# Reading an antibody interface on a harmonin-like protein

An aspartate, the second of an adjacent pair in a short helix, marks one edge of this site on a harmonin-like protein from Schistocerca. The site also spans a strand, a longer helix and a loop bearing two arginines. The binder is an antibody Fv, numbered sequentially along each chain. All structures and outcomes here are computed predictions, and none was measured in a laboratory.

Target sequence: MRCVVQVDVVLLMDAADRRFGFSVAGGQDDGASARVDHVQPGSPADKADLEVGDEILEVNGRSLEDASHTEVISHIHQCIRSRTICLRVKRRSGNRLGE

Starting design: VH: QVQLQQSGAELVKPGASVKLSCKASGYTFTNYPIYWVKQRPGQGLEWIGEIAPKNGKTNFNEKFKSKATLTVDKSSSTAYMQLSSLTSEDSAVYYCTRMDLDFYWGQGTLVTVSA VL: DIQMTQSPASLSVSVGETVTITCRASENIGDNLAWYQQKQGKSPQLLVYAADVLEDGVPSRFSGSGSGTQYSLKINSLQSEDFGSYYCQHFIRPPFTFGGGTKLEIK

A model of the two together, with the target as the first chain:
């Protein structure tokens, strides 16, 4: 049985950062959850240990469970000026023998 | 190196239909919506609609709902827009785009509707 | 639908001048706004996203500002390559409408 955990991942952009450094796939409009598709090495997302495959449940406490891809992107855009975003993610934690 | 490569210019007669293509590369096609934008000569940009390639779900600007049909072919990573019942008002450059946390535009396809 | 009102529609200015283009949204768009430059015969090129974040490679003479319903693009010390058309666009919800555009011409 694989464990599914919810974690809060806080991304911080410093003065040199122009983006959080992750991409989002999916959303309710394509019949799938919004999830992290790519994490740019060295970015705020990478430094915060955001992981590819993380399902994004909330942006700064706002639920995305019924959100389209575009709605998810809009909420993330709204956070860029504050240079901080808190993502609540659903993450698959695998119990594999010999790991 | 995300790319959106659009089909070539079209010269069509009033009343006909035309199908424009937008081939995506450099990313997983089914993970991101494709948007379509119209620009008449010397005029501004109008958002036509979007399609989610995984399940084919669409949203349209109400102005274009009866004019445009959006489809995808997942196996070729290609989005299509068919424009029906063409009039001179449909003469424009049409762009496909992917606009999310990164912004990508195709090069545009010129459609000319001429008797 | 959210209406984007962009002004001025056109502007005739000289190289070295400073230009401000404005975009007003019919409702709060929460900084979900992009600015584009379009040269004749080319697709639009992103200049600014999230209201005030410059795209990589965009000269620092460009800047975005504003919040809520009122947004601006400023071009300091205009260069000859800056002439063309400029558009704003919101990304809050479909339809993602554009401003009417601003044509920037050399005086």
């Amino acid at each position: 049985m694989r464990c599914v955990v919810q974690v809060d991942v806080v991304l911080l952009m410093d003065a040199a950062d122009r983006r959080f450094g992750f991409s989002v796939a999916g959303g309710q409009d394509d019949g799938a959850s919004a999830r992290v598709d790519h994490v740019q090495p060295g970015s705020p997302a990478d430094k915060a240990d955001l992981e590819v495959g993380d399902e994004i449940l909330e942006v700064n406490g706002r639920s995305l469970e019924d959100a389209s891809h575009t709605e998810v992107i809009s909420h993330i855009h709204q956070c860029i000026r504050s240079r901080t975003i808190c993502l609540r993610v659903k993450r698959r934690s695998g119990n594999r023998l010999g790991e | 190196q995300v790319q959106l490569q659009q089909s070539g210019a079209e010269l069509v007669k009033p009343g006909a239909s035309v199908k424009l293509s937008c081939k995506a590369s450099g990313y997983t096609f089914t993970n991101y919506p494709i948007y379509w934008v119209k620009q008449r000569p010397g005029q501004g940009l109008e958002w036509i609609g979007e399609i989610a390639p995984k399940n084919g779900k669409t949203n349209f600007n109400e102005k274009f709902k009866s004019k445009a049909t959006l489809t995808v072919d997942k196996s070729s990573s290609t989005a299509y827009m068919q424009l029906s019942s063409l009039t001179s008002e449909d003469s424009a450059v049409y762009y496909c785009t992917r606009m999310d946390l990164d912004f990508y535009w195709g090069q545009g396809t010129l459609v000319t509707v001429s008797a | 639908d959210i209406q984007m009102t962009q002004s001025p529609a056109s502007l005739s200015v000289s190289v070295g001048e400073t230009v401000t283009i404005t975009c007003r949204a019919s409702e709060n768009i929460g900084d979900n706004l992009a600015w584009y430059q379009q040269k004749q015969g080319k697709s639009p090129q992103l200049l600014v996203y999230a209201a005030d974040v410059l795209e990589d490679g965009v000269p620092s003479r460009f800047s975005g500002s504003g919040s809520g319903t009122q947004y601006s693009l400023k071009i300091n010390s205009l260069q000859s390559e800056d002439f063309g058309s400029y558009y704003c666009q919101h990304f809050i919800r479909p339809p993602f409408t554009f401003g009417g555009g601003t044509k920037l011409e050399i005086k």

Each variant is compared with the parent sequence, the best design up to that point.

## 1. Heavy-chain Lys54 to Arg

Problem: This CDR-H2 lysine lies near the like-charged target Arg35. How does another positive residue fare?

Solution: The variant is a better predicted binder and becomes the parent sequence. Arg54 rests against target Asp30 and Ala32, and its longer reach probably permits its new salt bridge to Asp30.

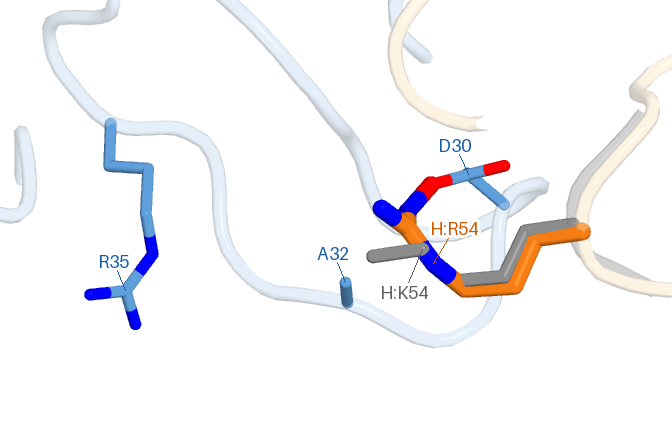
Heavy-chain Lys54 to Arg near target Asp30, Ala32 and Arg35, with the old side chain gray, the new orange and target residues blue. Throughout, dashed lines are the polar contacts of just the one model drawn; the discussion ignores those that don't recur across predictions.

## 2. Heavy-chain Asp100 to Tyr

Problem: In CDR-H3, Asp100 lies against target Ile73 on the longer helix. Does an aromatic ring suit this hydrophobic neighbor?

Solution: The result is a far poorer predicted binder. No reliable pose emerges, so crowding by the ring is only a guess.

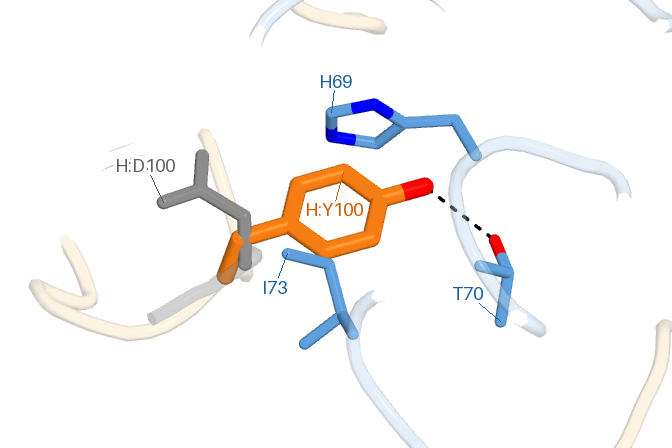
Heavy-chain Asp100 to Tyr, with target His69, Thr70 and Ile73.

## 3. Light-chain Glu55 to Ile

Problem: Glu55 in CDR-L2 forms a salt bridge with target Arg19. What follows from a branched hydrocarbon here?

Solution: This variant is a poorer predicted binder. Ile55 only grazes target Arg18, and two other hydrogen bonds to Arg19 vanish. Losing hold of that arginine is the likely cost.

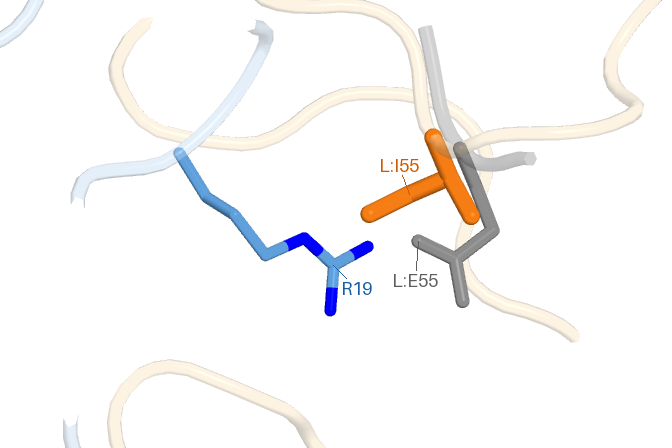
Light-chain Glu55 to Ile, with target Arg19.

## 4. Heavy-chain Ala52 to His

Problem: This CDR-H2 alanine scarcely reaches target Asp29 and Asp30. What does a larger, polar ring do?

Solution: It gives a far better predicted binder, which is carried forward. His52 lies against both aspartates and hydrogen-bonds to Asp30. Filling that space with a polar partner apparently outweighs losses elsewhere, including heavy-chain Tyr35's bond to target Thr70.

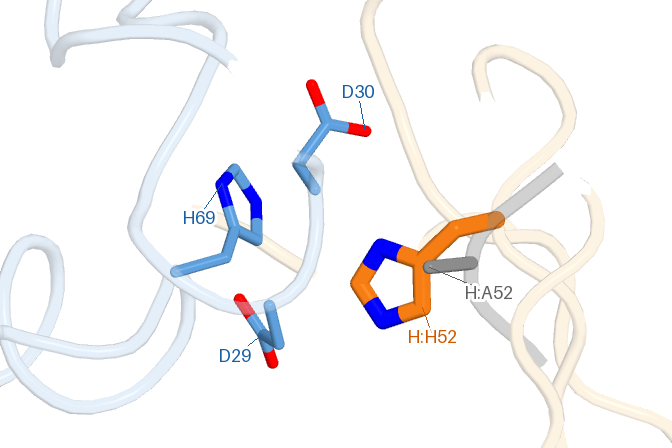
Heavy-chain Ala52 to His, with target Asp29, Asp30 and His69.

## 5. Light-chain Gly30 to Glu and Val53 to Asn

Problem: Gly30 in CDR-L1 brushes target Gln78, while Val53 in CDR-L2 meets target Arg18 and Ile80. How do two polar replacements fare?

Solution: Together they make a better predicted binder, and both join the parent sequence. Glu30 still only brushes Gln78, and Asn53 retains just Ile80. These contacts do not explain the gain, and neither replacement can be credited alone.

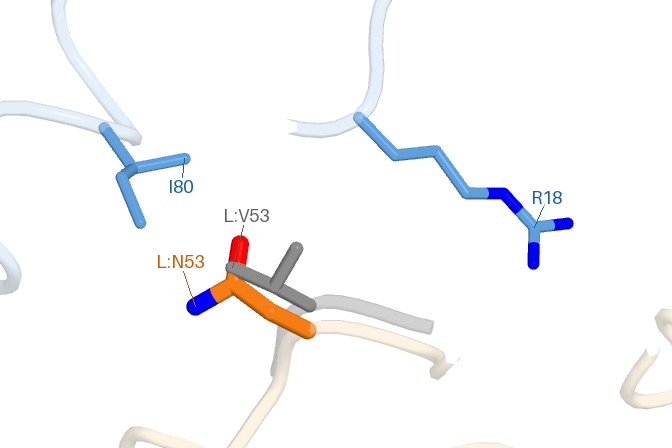
Light-chain Val53 to Asn, with target Arg18 and Ile80.

## 6. Light-chain Phe96 to Trp

Problem: Phe96 in CDR-L3 sits against target Thr70. What happens with a bigger ring?

Solution: The variant is a poorer predicted binder. Trp96 keeps the contact, but others rearrange and heavy-chain His52 loses its bond to target Asp30. The added bulk may shift the fit.

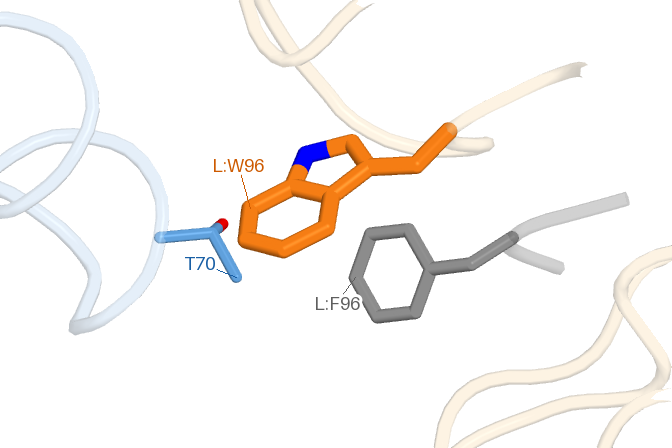
Light-chain Phe96 to Trp, with target Thr70.

## 7. Heavy-chain Arg54 to Leu

Problem: Arg54 touches target Ala32 and pairs with target Asp30. Can leucine stand in?

Solution: Leucine yields a far poorer predicted binder. It touches Asp30 but loses Ala32 and the salt bridge, suggesting that both reach and charge matter.

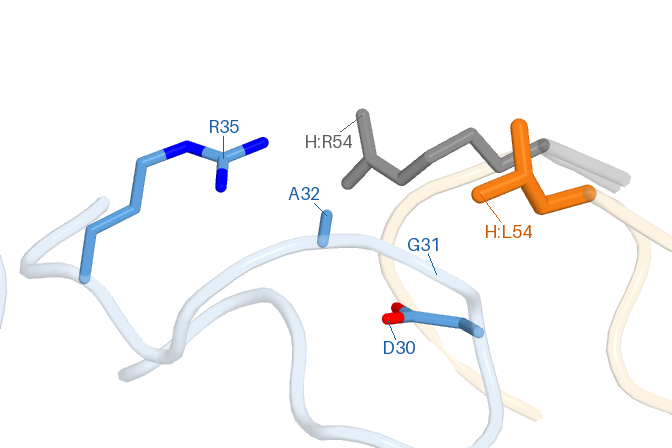
Heavy-chain Arg54 to Leu, with target Asp30, Gly31, Ala32 and Arg35.

## 8. Heavy-chain Pro33 to Ala

Problem: Pro33 in CDR-H1 rests on target His69. What does a smaller, less rigid residue change?

Solution: A poorer predicted binder results. Ala33 makes no lasting contact, and heavy-chain His52 lets go of target Asp30. Proline may both supply contact and support the neighboring loop.

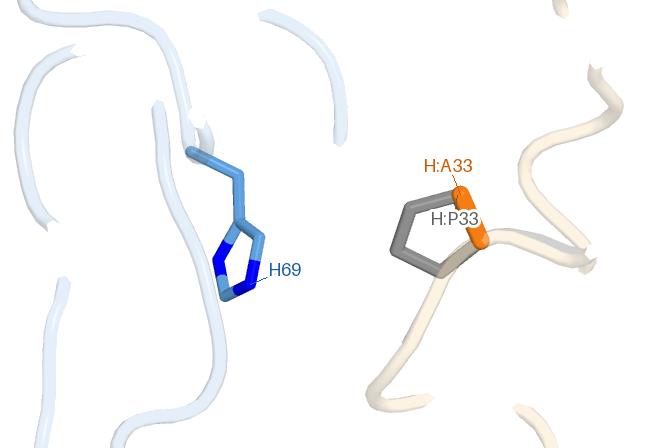
Heavy-chain Pro33 to Ala, with target His69.

## 9. Heavy-chain His52 to Ala and Arg54 to Gly

Problem: Both residues bond to target Asp30, with His52 also touching target Asp29 and Arg54 target Ala32. What if both shrink?

Solution: The pair gives a far poorer predicted binder. Ala52 touches Asp30, while Gly54 has no stable contact. New hydrogen bonds from heavy-chain Asn31 seemingly cannot offset the two lost bonds.

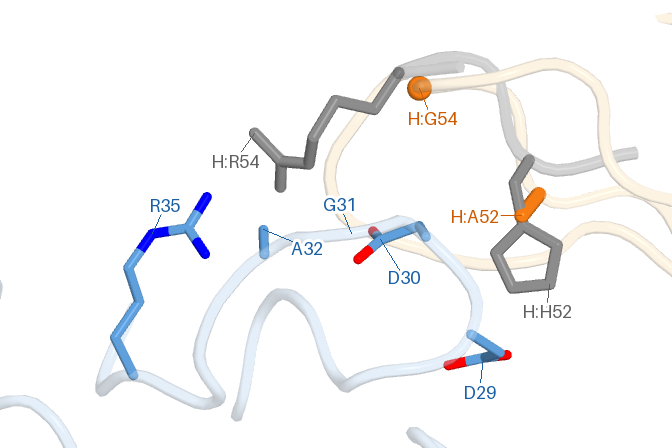
Heavy-chain His52 to Ala and Arg54 to Gly, with target Asp29, Asp30, Gly31, Ala32 and Arg35.

## 10. Heavy-chain Lys57 to Met

Problem: Lys57 in CDR-H2 lies against target Asp29. Does a neutral chain of similar length serve?

Solution: This is a poorer predicted binder, although Met57 keeps the contact. Lysine's charge probably complements the aspartate even without a salt bridge.

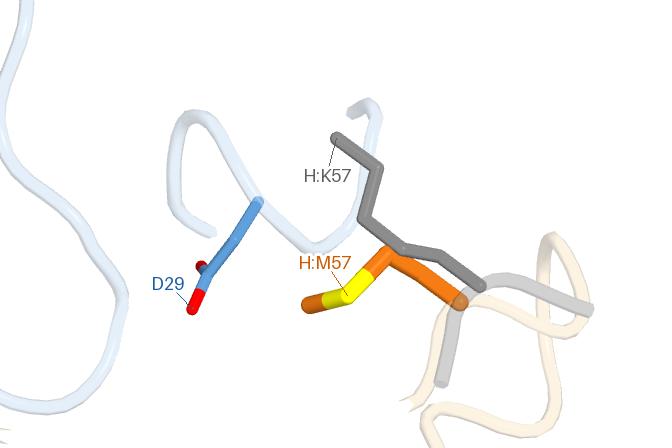
Heavy-chain Lys57 to Met, with target Asp29.

## 11. Light-chain Glu30 to Asp

Problem: Glu30 just grazes target Gln78. Does shortening it matter?

Solution: Predicted binding is about the same, and the parent sequence stays. The aspartate also grazes Gln78, so length seems unimportant at this margin.

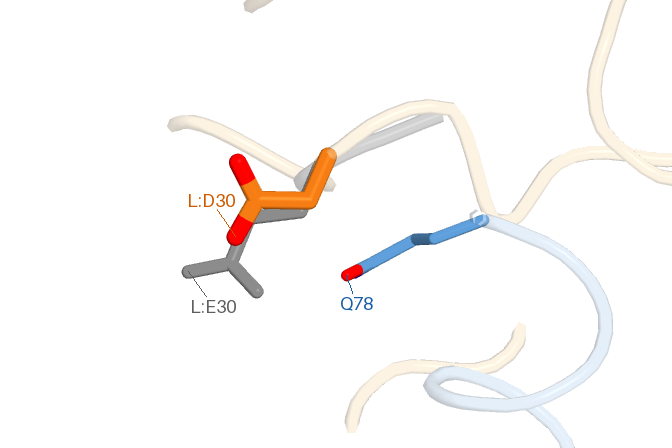
Light-chain Glu30 to Asp, with target Gln78.

## 12. Heavy-chain Asn55 to Tyr

Problem: Asn55 in CDR-H2 hydrogen-bonds to the backbone of target Asp29 and Asp30. How does tyrosine compare?

Solution: It makes a far poorer predicted binder. The ring lies against target Asp30 and Gly31 without those bonds, and heavy-chain His52 loses its bond too. A compact amide probably fits this backbone better.

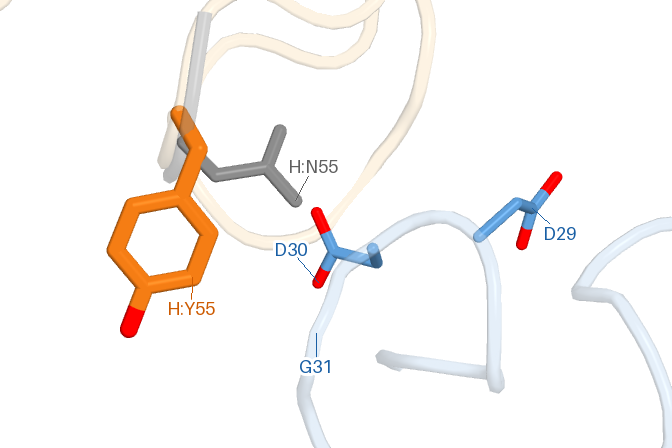
Heavy-chain Asn55 to Tyr, with target Asp29, Asp30 and Gly31.

## 13. Heavy-chain His52 to Asn

Problem: His52 covers target Asp29 and Asp30 and bonds to the latter. What does another hydrogen-bond donor do?

Solution: The variant is a far poorer predicted binder. Asn52 keeps the bond but loses the packing, and three CDR-H2 neighbors also lose contacts. The ring's shape therefore seems to matter beyond its hydrogen bond.

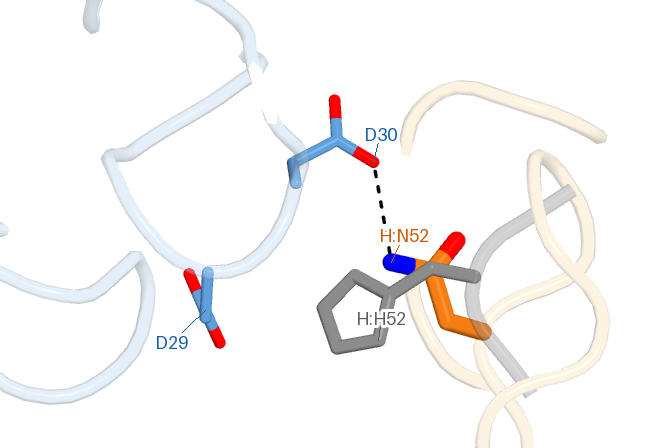
Heavy-chain His52 to Asn, with target Asp29 and Asp30.

## 14. Light-chain Asn32 to Ser and Leu54 to Glu

Problem: Asn32 in CDR-L1 hydrogen-bonds to target Ser74, and Leu54 in CDR-L2 leans on target Arg18. How do a hydroxyl and an acid fare?

Solution: They produce a poorer predicted binder, though Ser32 keeps the bond and Glu54 forms a salt bridge with Arg18. Lost bonds from light-chain Glu55 to Arg18 and heavy-chain His52 to target Asp30 may explain this, but neither replacement is isolated.

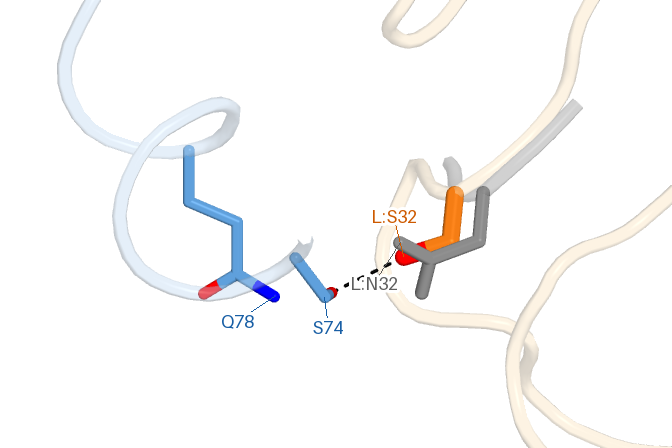
Light-chain Asn32 to Ser, with target Ser74 and Gln78.

## 15. Light-chain Asp52 to Pro and Glu55 to Tyr

Problem: These CDR-L2 acids form salt bridges with target Arg81 and Arg19, respectively, and Glu55's backbone bonds to target Arg18. What if both become neutral?

Solution: Predicted binding is essentially unchanged, so the parent sequence remains. Pro52 rests on Arg81, and Tyr55 lies against Arg19 while keeping the backbone bond. Packing may substitute for charge, which would fit the earlier cost of isoleucine, since it left Arg19 untouched.

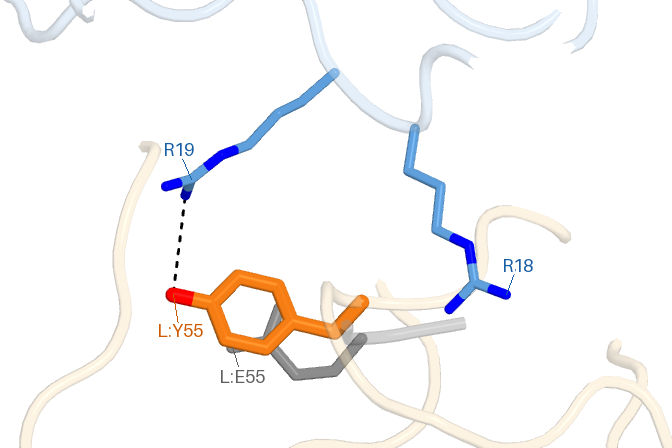
Light-chain Glu55 to Tyr, with target Arg18 and Arg19.

## 16. Heavy-chain Asn31 to Met

Problem: Asn31 in CDR-H1 touches target Ala25 and hydrogen-bonds to target Asp37. Does methionine suit these strand residues?

Solution: Here the variant is a poorer predicted binder. Met31 retains Ala25 but cannot donate a side-chain hydrogen bond to Asp37, the likely penalty.

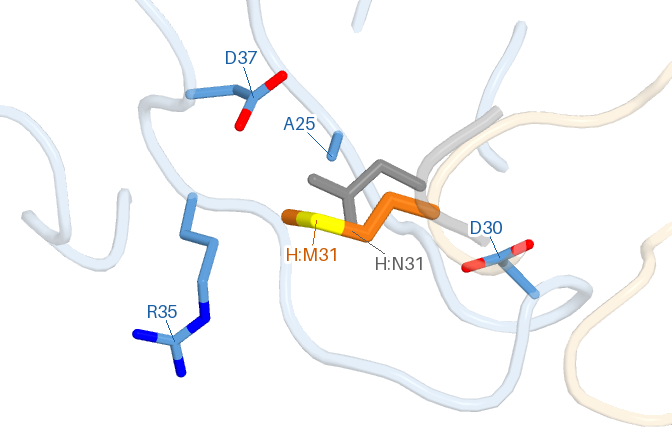
Heavy-chain Asn31 to Met, with target Ala25, Asp30, Arg35 and Asp37.

## 17. Light-chain Phe91 to Tyr

Problem: Phe91 in CDR-L3 hardly touches target Thr70. What does adding a hydroxyl do?

Solution: It gives a poorer predicted binder. Tyr91 gains packing and a hydrogen bond with target His77, so the contacts leave this result unexplained.

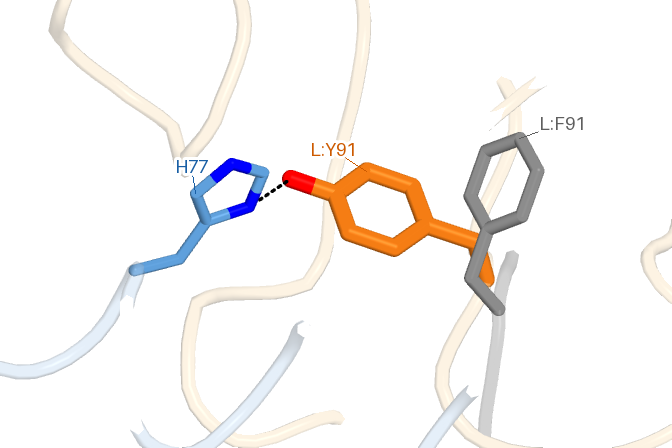
Light-chain Phe91 to Tyr, with target His77.

## 18. Heavy-chain His52 to Ala and Arg54 to Leu

Problem: His52 and Arg54 both bond to target Asp30 and touch target Asp29 and Ala32, respectively. How does a nonpolar pair compare?

Solution: The outcome is a far poorer predicted binder. Ala52 grazes Asp30 and Leu54 rests on it, but neither bonds to it, the probable cause. Leucine alone already carried a large penalty.

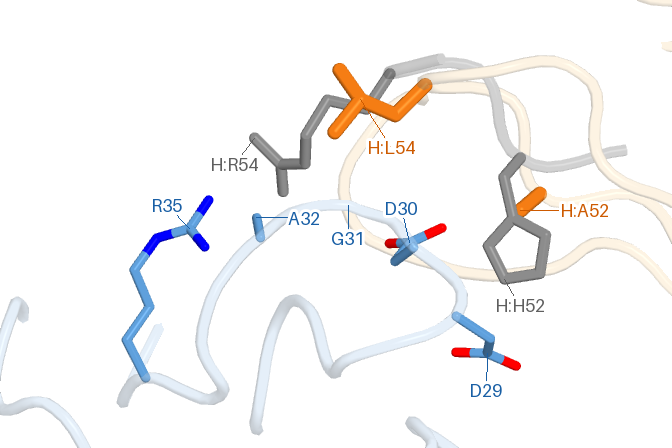
Heavy-chain His52 to Ala and Arg54 to Leu, with target Asp29, Asp30, Gly31, Ala32 and Arg35.

## The resulting design

The best design is variant 5, carrying heavy-chain Ala52 to His and Lys54 to Arg, plus light-chain Gly30 to Glu and Val53 to Asn. It is a far better predicted binder than the start, with a confidently modelled interface.

Final design: VH: QVQLQQSGAELVKPGASVKLSCKASGYTFTNYPIYWVKQRPGQGLEWIGEIHPRNGKTNFNEKFKSKATLTVDKSSSTAYMQLSSLTSEDSAVYYCTRMDLDFYWGQGTLVTVSA VL: DIQMTQSPASLSVSVGETVTITCRASENIEDNLAWYQQKQGKSPQLLVYAADNLEDGVPSRFSGSGSGTQYSLKINSLQSEDFGSYYCQHFIRPPFTFGGGTKLEIK

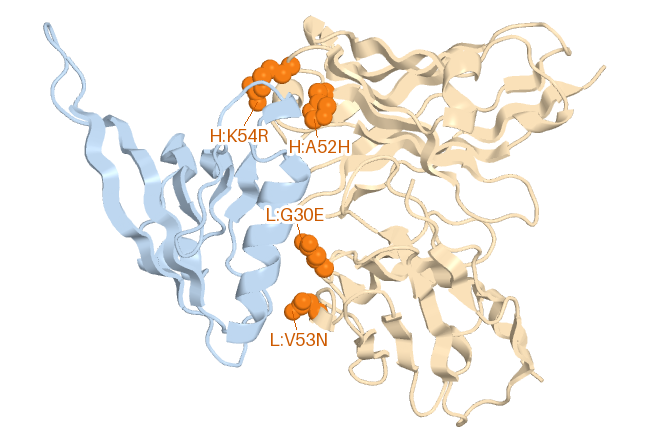
The final complex, with the target pale blue, the binder pale orange and side chains that differ from the start as orange spheres.

## What this target wants

The predictions most clearly favor surrounding target Asp29 and Asp30 with well-fitted polar and positive side chains: heavy-chain His52 for packing and a hydrogen bond, Arg54 for a salt bridge, Asn55 for backbone bonds and Lys57 for nearby charge. They also favor heavy-chain Asn31 as a donor to target Asp37, and heavy-chain Pro33 against target His69.

Heavy-chain Leu101, never varied, supplies the modelled hydrophobic contact with target Phe22, Val24, Ile73 and Ile76. Acids face target Arg19 and Arg81, although neutral residues that keep contact were tolerated together at light-chain positions 52 and 55.

The predictions disfavor nonpolar or undersized replacements beside the aspartate pair, loss of contact with target Arg19, and added bulk at heavy-chain positions 55 and 100 or light-chain positions 91 and 96.